# Minibinder mutations against a Mesorhizobium DUF3467 domain-containing protein

Target sequence: MQTPIEGDSMSPSIPPRRCDRHLDRAIRGQEKAERTDMNQRVEKIIDRPDAPEIFCDGTLAISFRQDVLRLTLYSDRIDAAERANINRVVVGQLSIPPAGFVDLYNQMTAVMARLTQAGKVHPVELPQQQASQEQFQQK

Starting binder sequence: GNEEKIETLEEALEYVKQLRAIFGDDVDEVTPNFSLRAYEVLEYLGIPTNQSFNKLIEEIEEAIEELQ

Computed backbone of the complex, before any changes:
Amino acid sequence: MQTPIEGDSMSPSIPPRRCDRHLDRAIRGQEKAERTDMNQRVEKIIDRPDAPEIFCDGTLAISFRQDVLRLTLYSDRIDAAERANINRVVVGQLSIPPAGFVDLYNQMTAVMARLTQAGKVHPVELPQQQASQEQFQQK
Amino acid sequence: GNEEKIETLEEALEYVKQLRAIFGDDVDEVTPNFSLRAYEVLEYLGIPTNQSFNKLIEEIEEAIEELQ
Repeated sequence: MQTPIEGDSMSPSIPPRRCDRHLDRAIRGQEKAERTDMNQRVEKIIDRPDAPEIFCDGTLAISFRQDVLRLTLYSDRIDAAERANINRVVVGQLSIPPAGFVDLYNQMTAVMARLTQAGKVHPVELPQQQASQEQFQQK
Repeated sequence: GNEEKIETLEEALEYVKQLRAIFGDDVDEVTPNFSLRAYEVLEYLGIPTNQSFNKLIEEIEEAIEELQ
């Protein structure tokens, strides 16, 4: 959500959503694609065992620039000089176009539903302005 | 009180400034991963969290000044 300062304050909020299983609506009508394209190209997944694996503790931000989303990944590390402090060190960035981000969102939604059902995680909805007929109103 | 909101906003401001130093200020918008408390204070004040860095910083700085 974004509200610019000074005379351009538009604040549509992201409404809260209940956890739902819309991904469980499998698309049955598509399993029988019978077009001439049934002789389509073979899609192959090529394994690269030397592809790097990245561990991160999460994201610092998601930014958008020129039709590309960027997730900035971090990992927490104990400060060598002040061991009571933890620094968040950038360990990578994932740049992805909006179509790929939609695919990621759908996969994450399905995985989150399973993790929640198994009691492994407890999603928290961020406090966002609900859809409001009044602009900029504080509670 | 206001003292707690100011402290939260100052922490959020520092976080956004550090992000700007990393990303540069030429992004169209950013959604920082604020703490839950910071999101609550920003919502209470009507400050959207998905803005350019400069606008977000300006609004947070203004809010701190107004709460003092």

All structures and outcomes here are computed predictions rather than measurements, and real binding may differ.

## 1. D26→P, T31→S, Q51→V

Our model estimates that D26→P, T31→S and Q51→V together diminish binding, so the starting binder remains the reference, the best design so far. Binder loop residue D26 forms a salt bridge with target R65, strand residue T31 pairs its backbone with target I62, and loop residue Q51 has no steady partner. The mutant cannot be placed reliably on the target. Proline cannot keep the salt bridge, which may contribute.

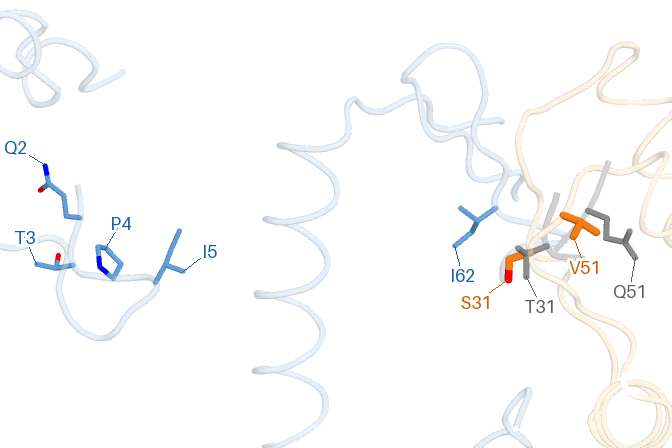
T31→S and Q51→V with target Q2, T3, P4, I5 and I62, showing old side chains in gray, new ones in orange and target residues in blue. In every panel, a dashed line is a polar contact in that particular model; the text goes by what most predictions agree on, which may be fewer bonds.

## 2. D28→F, T49→Y

The binder is altered by D28→F and T49→Y. Its predicted grip is thereby greatly loosened. In the reference, strand residue D28 pairs with target F64 and hydrogen-bonds to the backbone of target Q66, while loop residue T49 makes no lasting contact. The mutant's binding position is uncertain. A phenyl ring cannot replace aspartate's polar interactions, though either mutation could be responsible.

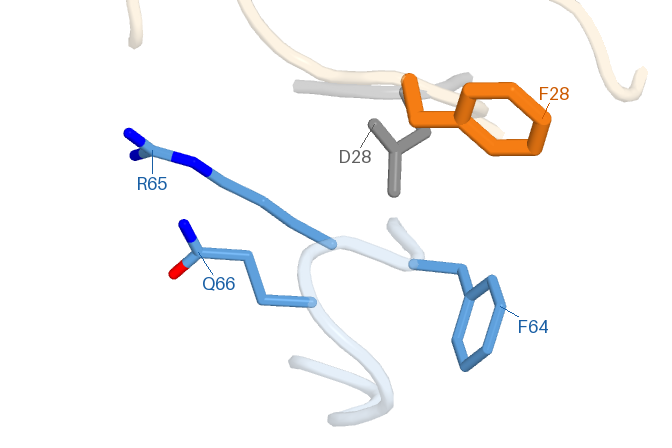
D28→F with target F64, R65 and Q66.

## 3. E59→S

The modelled interface after E59→S is plausibly as stable as before. The binder shifts, but neither glutamate nor serine at this site in its third helix holds a contact with the target, which probably explains the indifference. The mutation is not kept.

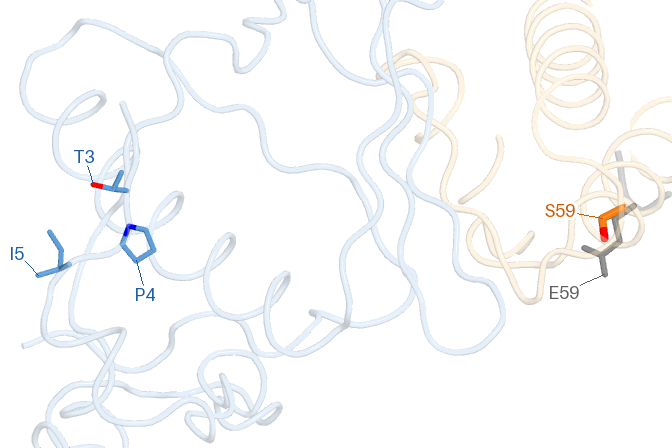
E59→S with target T3, P4 and I5.

## 4. Y15→S, L19→Y

If you make Y15→S and L19→Y in this binder, predicted binding stays about the same, and the reference stands. Both first-helix residues originally rest on target L60, and Y15 also hydrogen-bonds to its backbone. Serine gives up these contacts, but the new Y19 supplies both the packing and the bond, apparently compensating.

The binder also shifts. Its F23 and E29 gain contacts with target R65, while D26 loses its salt bridge and D28 loses its bonds to target F64 and Q66.

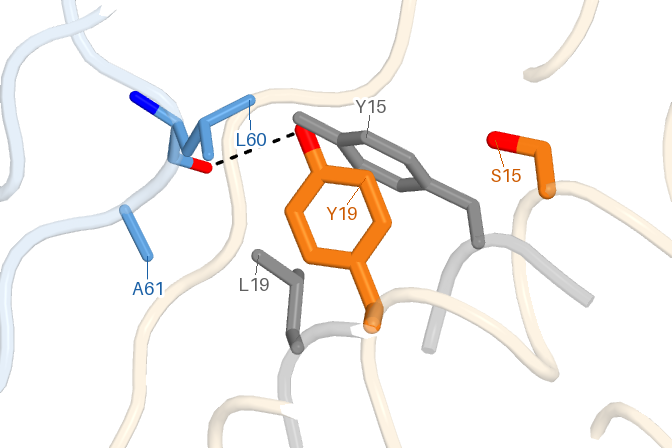
Y15→S and L19→Y with target L60 and A61.

## 5. N50→Q

Our model estimates that N50→Q leaves binding essentially unchanged. The mutation lengthens an amide side chain in a binder loop. Although the binder settles differently, neither amide engages the target consistently, and N50 is retained.

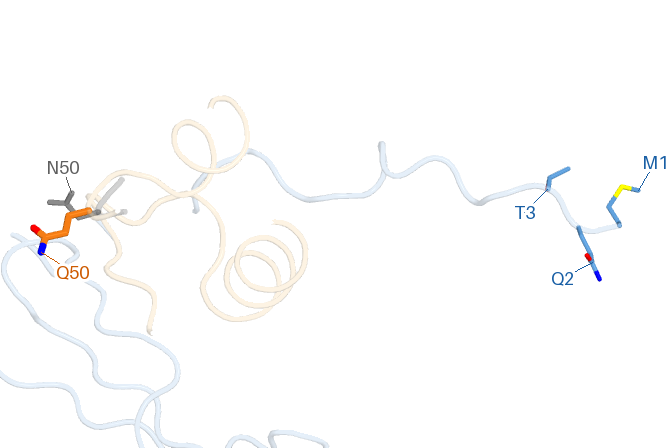
N50→Q with target M1, Q2 and T3.

## 6. D26→V, D28→A, E59→V

The binder is altered by D26→V, D28→A and E59→V. Its computed grip becomes far looser, and no dependable bound arrangement emerges. Nonpolar side chains cannot reproduce the salt bridge from binder D26 to target R65, or offer D28's polar group near target Q66. These are likelier causes than the change at binder E59, which lacks a steady contact, but the effects are not separated.

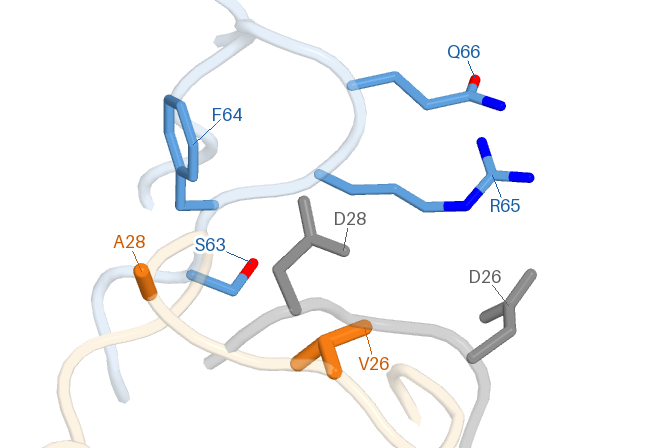
D26→V and D28→A, overlaid on the reference pose, with target S63, F64, R65 and Q66.

## 7. E29→F

The predicted interface after E29→F is plausibly more stable, and this mutant becomes the reference. In the binder's strand, E29 holds target F64 only through a backbone hydrogen bond. Phenylalanine keeps that bond and also packs against F64 as the binder shifts. The gain probably comes from adding an aromatic, water-excluding contact to the existing strand pairing.

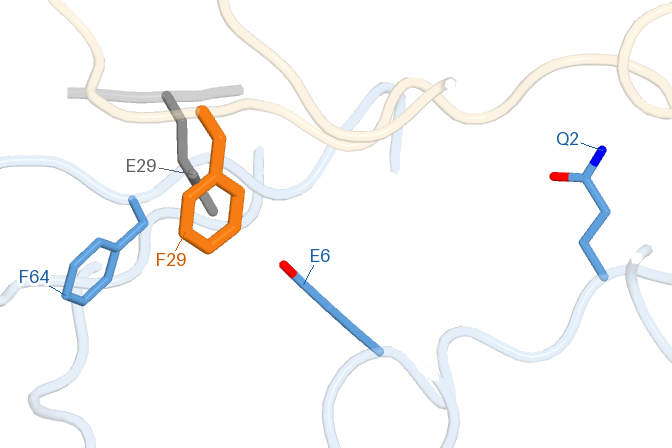
E29→F with target Q2, E6 and F64.

## 8. F23→E, E43→Y

If you make F23→E and E43→Y, predicted binding goes up sharply, and both are carried forward. In the binder's first helix, F23 lies against target S63, R70 and T72. Glutamate instead hydrogen-bonds to S63 and T72, a seemingly better match for their hydroxyls.

In the second helix, E43 touches target P127, and the broader tyrosine covers Q128 too. Binder V27 also comes to rest on target S63. Either mutation, or both, may drive the gain.

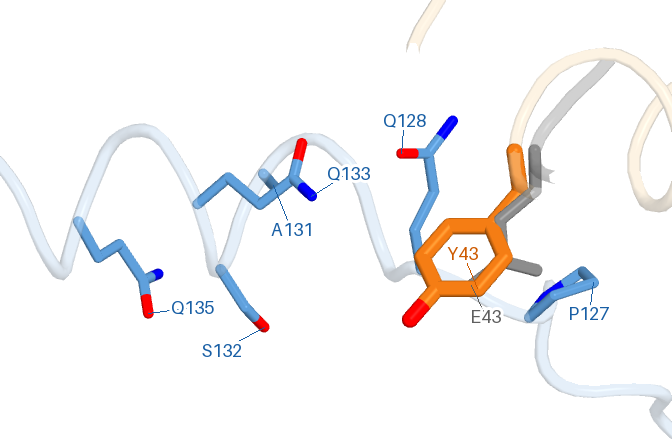
E43→Y with target P127, Q128, A131, S132, Q133 and Q135.

## 9. P32→L, N50→R

Our model estimates that P32→L with N50→R greatly diminishes binding. Binder strand position 32 only grazes target L60 and A61 before and after, and loop position 50 stays unengaged, so local contacts do not explain the drop. Elsewhere, binder Y15 and D28 lose their bonds to the backbones of target L60 and Q66. Proline's rigidity may help shape the strand.

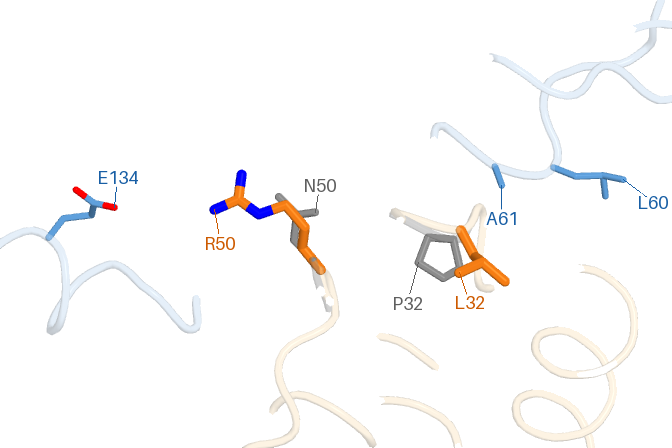
P32→L and N50→R with target L60, A61 and E134.

## 10. Y15→H, L19→I, D28→P

The binder is altered by Y15→H, L19→I and D28→P. Its modelled grip is thereby much loosened. In the first helix, histidine hardly reaches target L60, and isoleucine keeps L60 but loses A61. In the strand, proline leans on target R65 and gives up the bonds to F64 and Q66. Binder V27 also leaves target S63. Proline has no backbone NH and suits strand pairing poorly, so it plausibly adds to the cost of thinner helix packing.

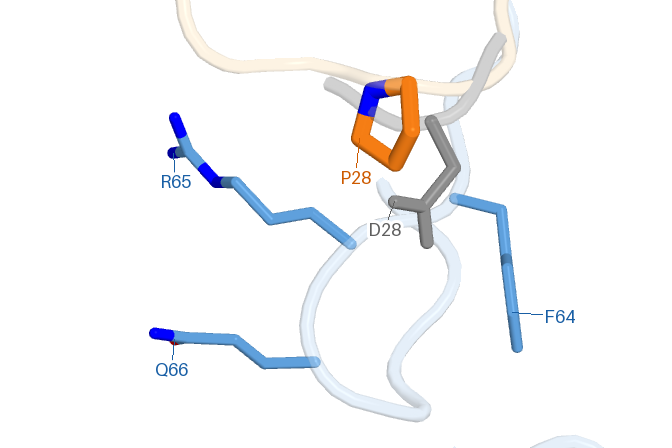
D28→P with target F64, R65 and Q66.

## 11. V27→Y, N50→H

The computed interface after V27→Y and N50→H is plausibly far less stable. Binder loop residue V27 sits on target S63, whereas tyrosine also reaches R65 and hydrogen-bonds to R70. Binder position 50 still has no steady partner. However, binder L19 loses target A61, and D28 loses its bond to target Q66. The larger ring may make its contacts at its neighbours' expense.

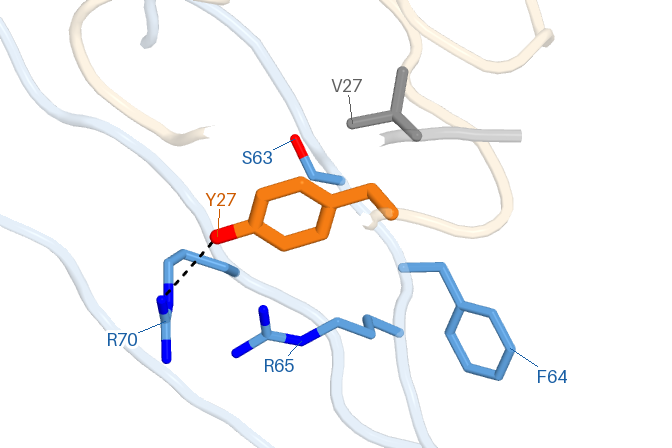
V27→Y with target S63, F64, R65 and R70.

## 12. D26→T, N33→R, E40→L

If you make D26→T, N33→R and E40→L, expected binding goes down. Threonine reduces the salt bridge with target R65 to a hydrogen bond. In the loop after the binder's strand, arginine keeps the pairing with target L60, but loses asparagine's bond to the T59 backbone and brings positive charge near target R88. Second-helix position 40 rests on target P127 either way. Poorer charge matching is a reasonable explanation.

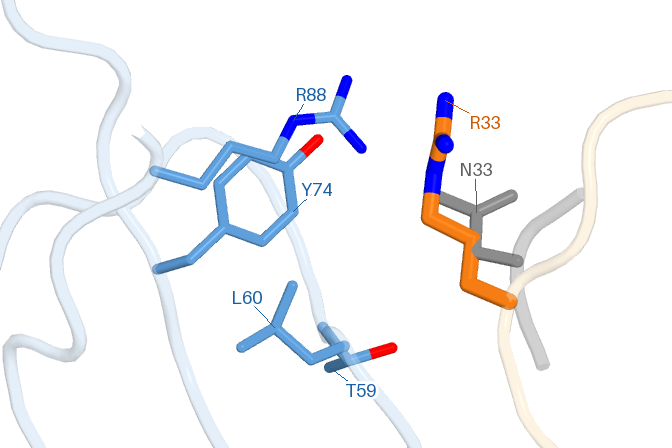
N33→R with target T59, L60, Y74 and R88.

## 13. Y15→F, L42→F, T49→V

Our model estimates that Y15→F, L42→F and T49→V together boost binding, and all three join the reference. Binder F15 still packs against target L60 without tyrosine's hydrogen bond, so that bond appears dispensable here. In the second helix, F42 brushes target Q128, whereas leucine has no steady contact. Loop residue V49 packs against Q128, which threonine only skims, and binder Y39 gains a backbone hydrogen bond with it. A closer fit around Q128 may explain the gain, though no mutation is tested alone.

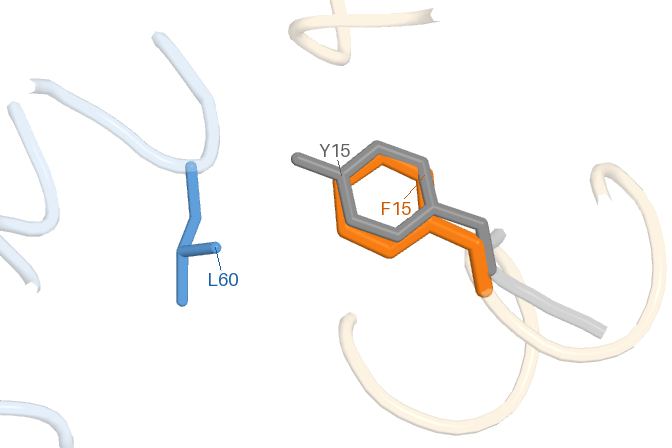
Y15→F with target L60.

## 14. E40→V

The binder is altered by E40→V. Its predicted grip is thereby loosened. Glutamate in the second helix only just meets target P127, while valine packs against it. The added contact does not explain the loss. Valine's branched side chain may suit the helix less well, or the site may prefer a charge.

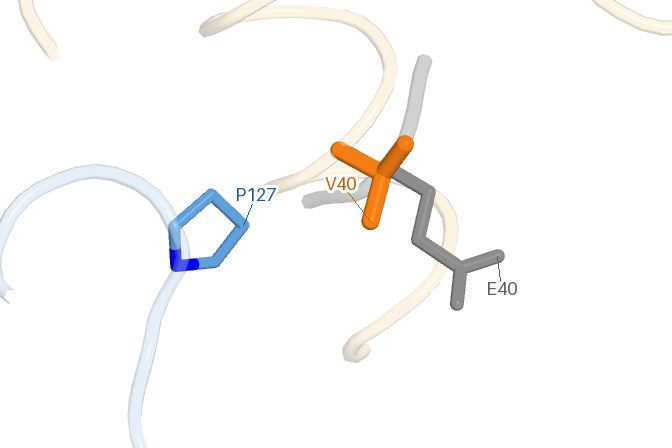
E40→V with target P127.

## 15. E40→M

The modelled interface after E40→M is plausibly less stable. Methionine also presses on target P127, but binder Y39 loses its bond with target Q128 and Y43 loses target A131. Methionine suits helices, so helix preference cannot explain both this result and valine's. A nonpolar side chain here may seat the helix less favorably than glutamate does.

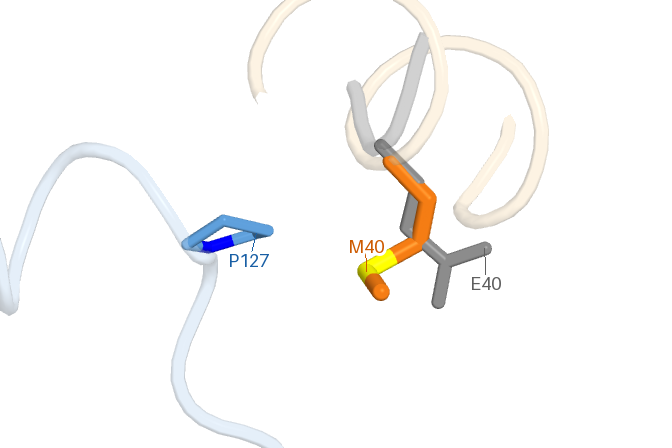
E40→M with target P127.

## 16. F15→L, Y39→N, E40→I

If you make F15→L, Y39→N and E40→I, predicted binding goes down. The smaller L15 scarcely reaches target L60. In the binder's second helix, N39 stays against target L126 but lacks tyrosine's backbone bond with Q128, and I40 touches target P127 as lightly as glutamate does. Losing the aromatic rings plausibly weakens both patches.

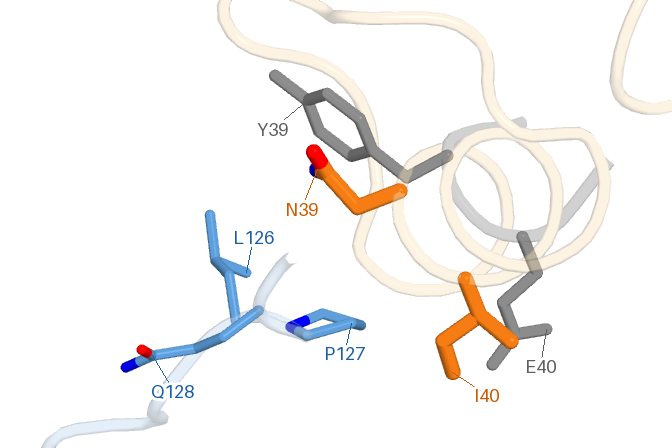
Y39→N and E40→I with target L126, P127 and Q128.

## 17. F15→L, Y39→L, E40→D

Our model estimates that F15→L, Y39→L and E40→D diminish binding. Binder L15 again makes only glancing contact with target L60. L39 moves onto target P127, giving up L126 and the Q128 bond, while D40 merely brushes P127. Keeping the negative charge at position 40 is not enough, which suggests that one or both rings matter.

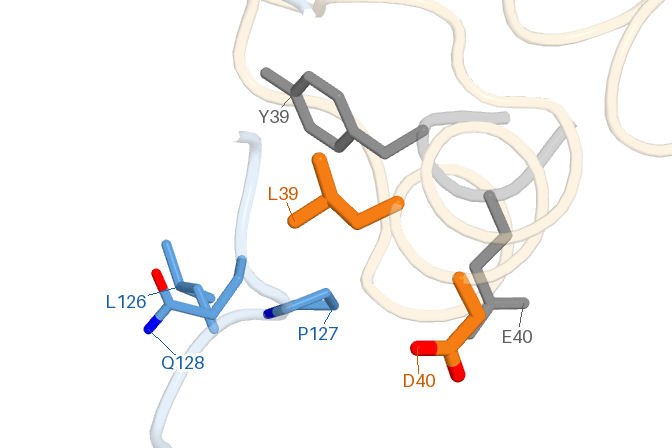
Y39→L and E40→D with target L126, P127 and Q128.

## 18. V27→W, Y43→F

The binder is altered by V27→W and Y43→F. Its computed grip loosens greatly. Tryptophan spreads from target S63 onto F64, R65 and R70. Binder I22 gains target V90, and E23 gains a salt bridge and a backbone bond with target R70. Yet binder D28 loses its bond to target Q66, as it does with V27→Y.

Binder F43 keeps target P127 and A131 but releases Q128, as does Y39. Crowding in the loop and the missing tyrosine hydroxyl may both contribute.

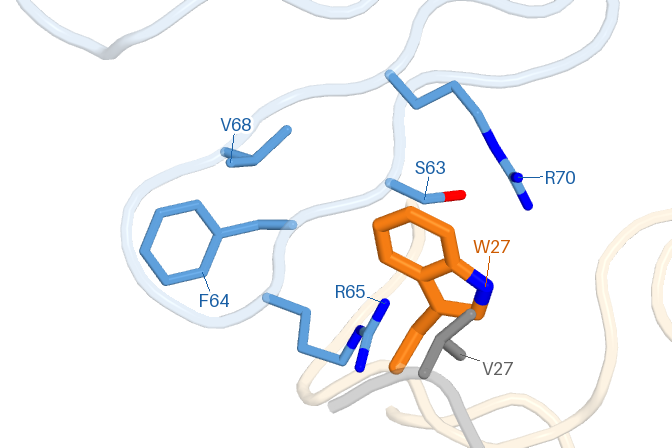
V27→W with target S63, F64, R65, V68 and R70.

## What this target wants from a binder

The best design is mutant 13, which carries Y15→F, F23→E, E29→F, L42→F, E43→Y and T49→V. It is predicted to bind far better than the starting binder, with a confidently modelled interface.

Final sequence: GNEEKIETLEEALEFVKQLRAIEGDDVDFVTPNFSLRAYEVFYYLGIPVNQSFNKLIEEIEEAIEELQ

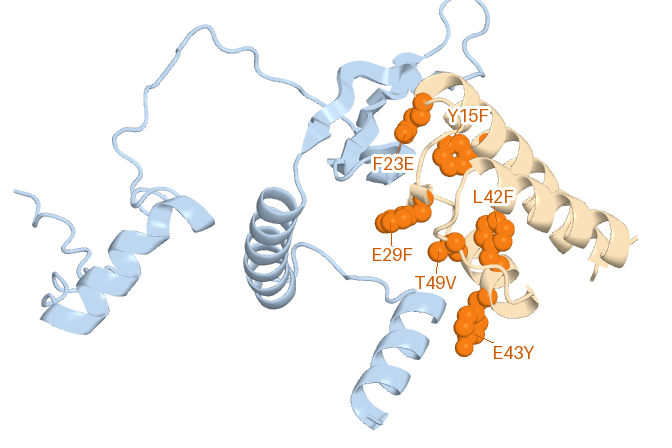
The final complex, with the target in pale blue, the binder in pale orange and side chains that differ from the start as orange spheres.

The predictions favor a binder whose residues 28 to 33 pair with the target backbone at L60, I62 and F64. An aromatic F29 against target F64 is the only gain traced to a single mutation. Around this strand, they favor hydrophobic F15 and L19 over target L60, a hydrogen-bond acceptor at E23 for target S63 and T72, and an acidic D26 for target R65. Polar D28 and N33 bond to the target backbone at Q66 and T59. At the second patch, target V124 to A131, they favor packing by binder L36 and V49 and tyrosines at 39 and 43.

The predictions disfavor valine or methionine in place of binder E40. Combined mutants also argue, less directly, against large rings at binder position 27, leucine at 15, arginine at 33, and replacing D28 or P32. Added packing often fails to help, particularly when existing backbone hydrogen bonds are lost with it.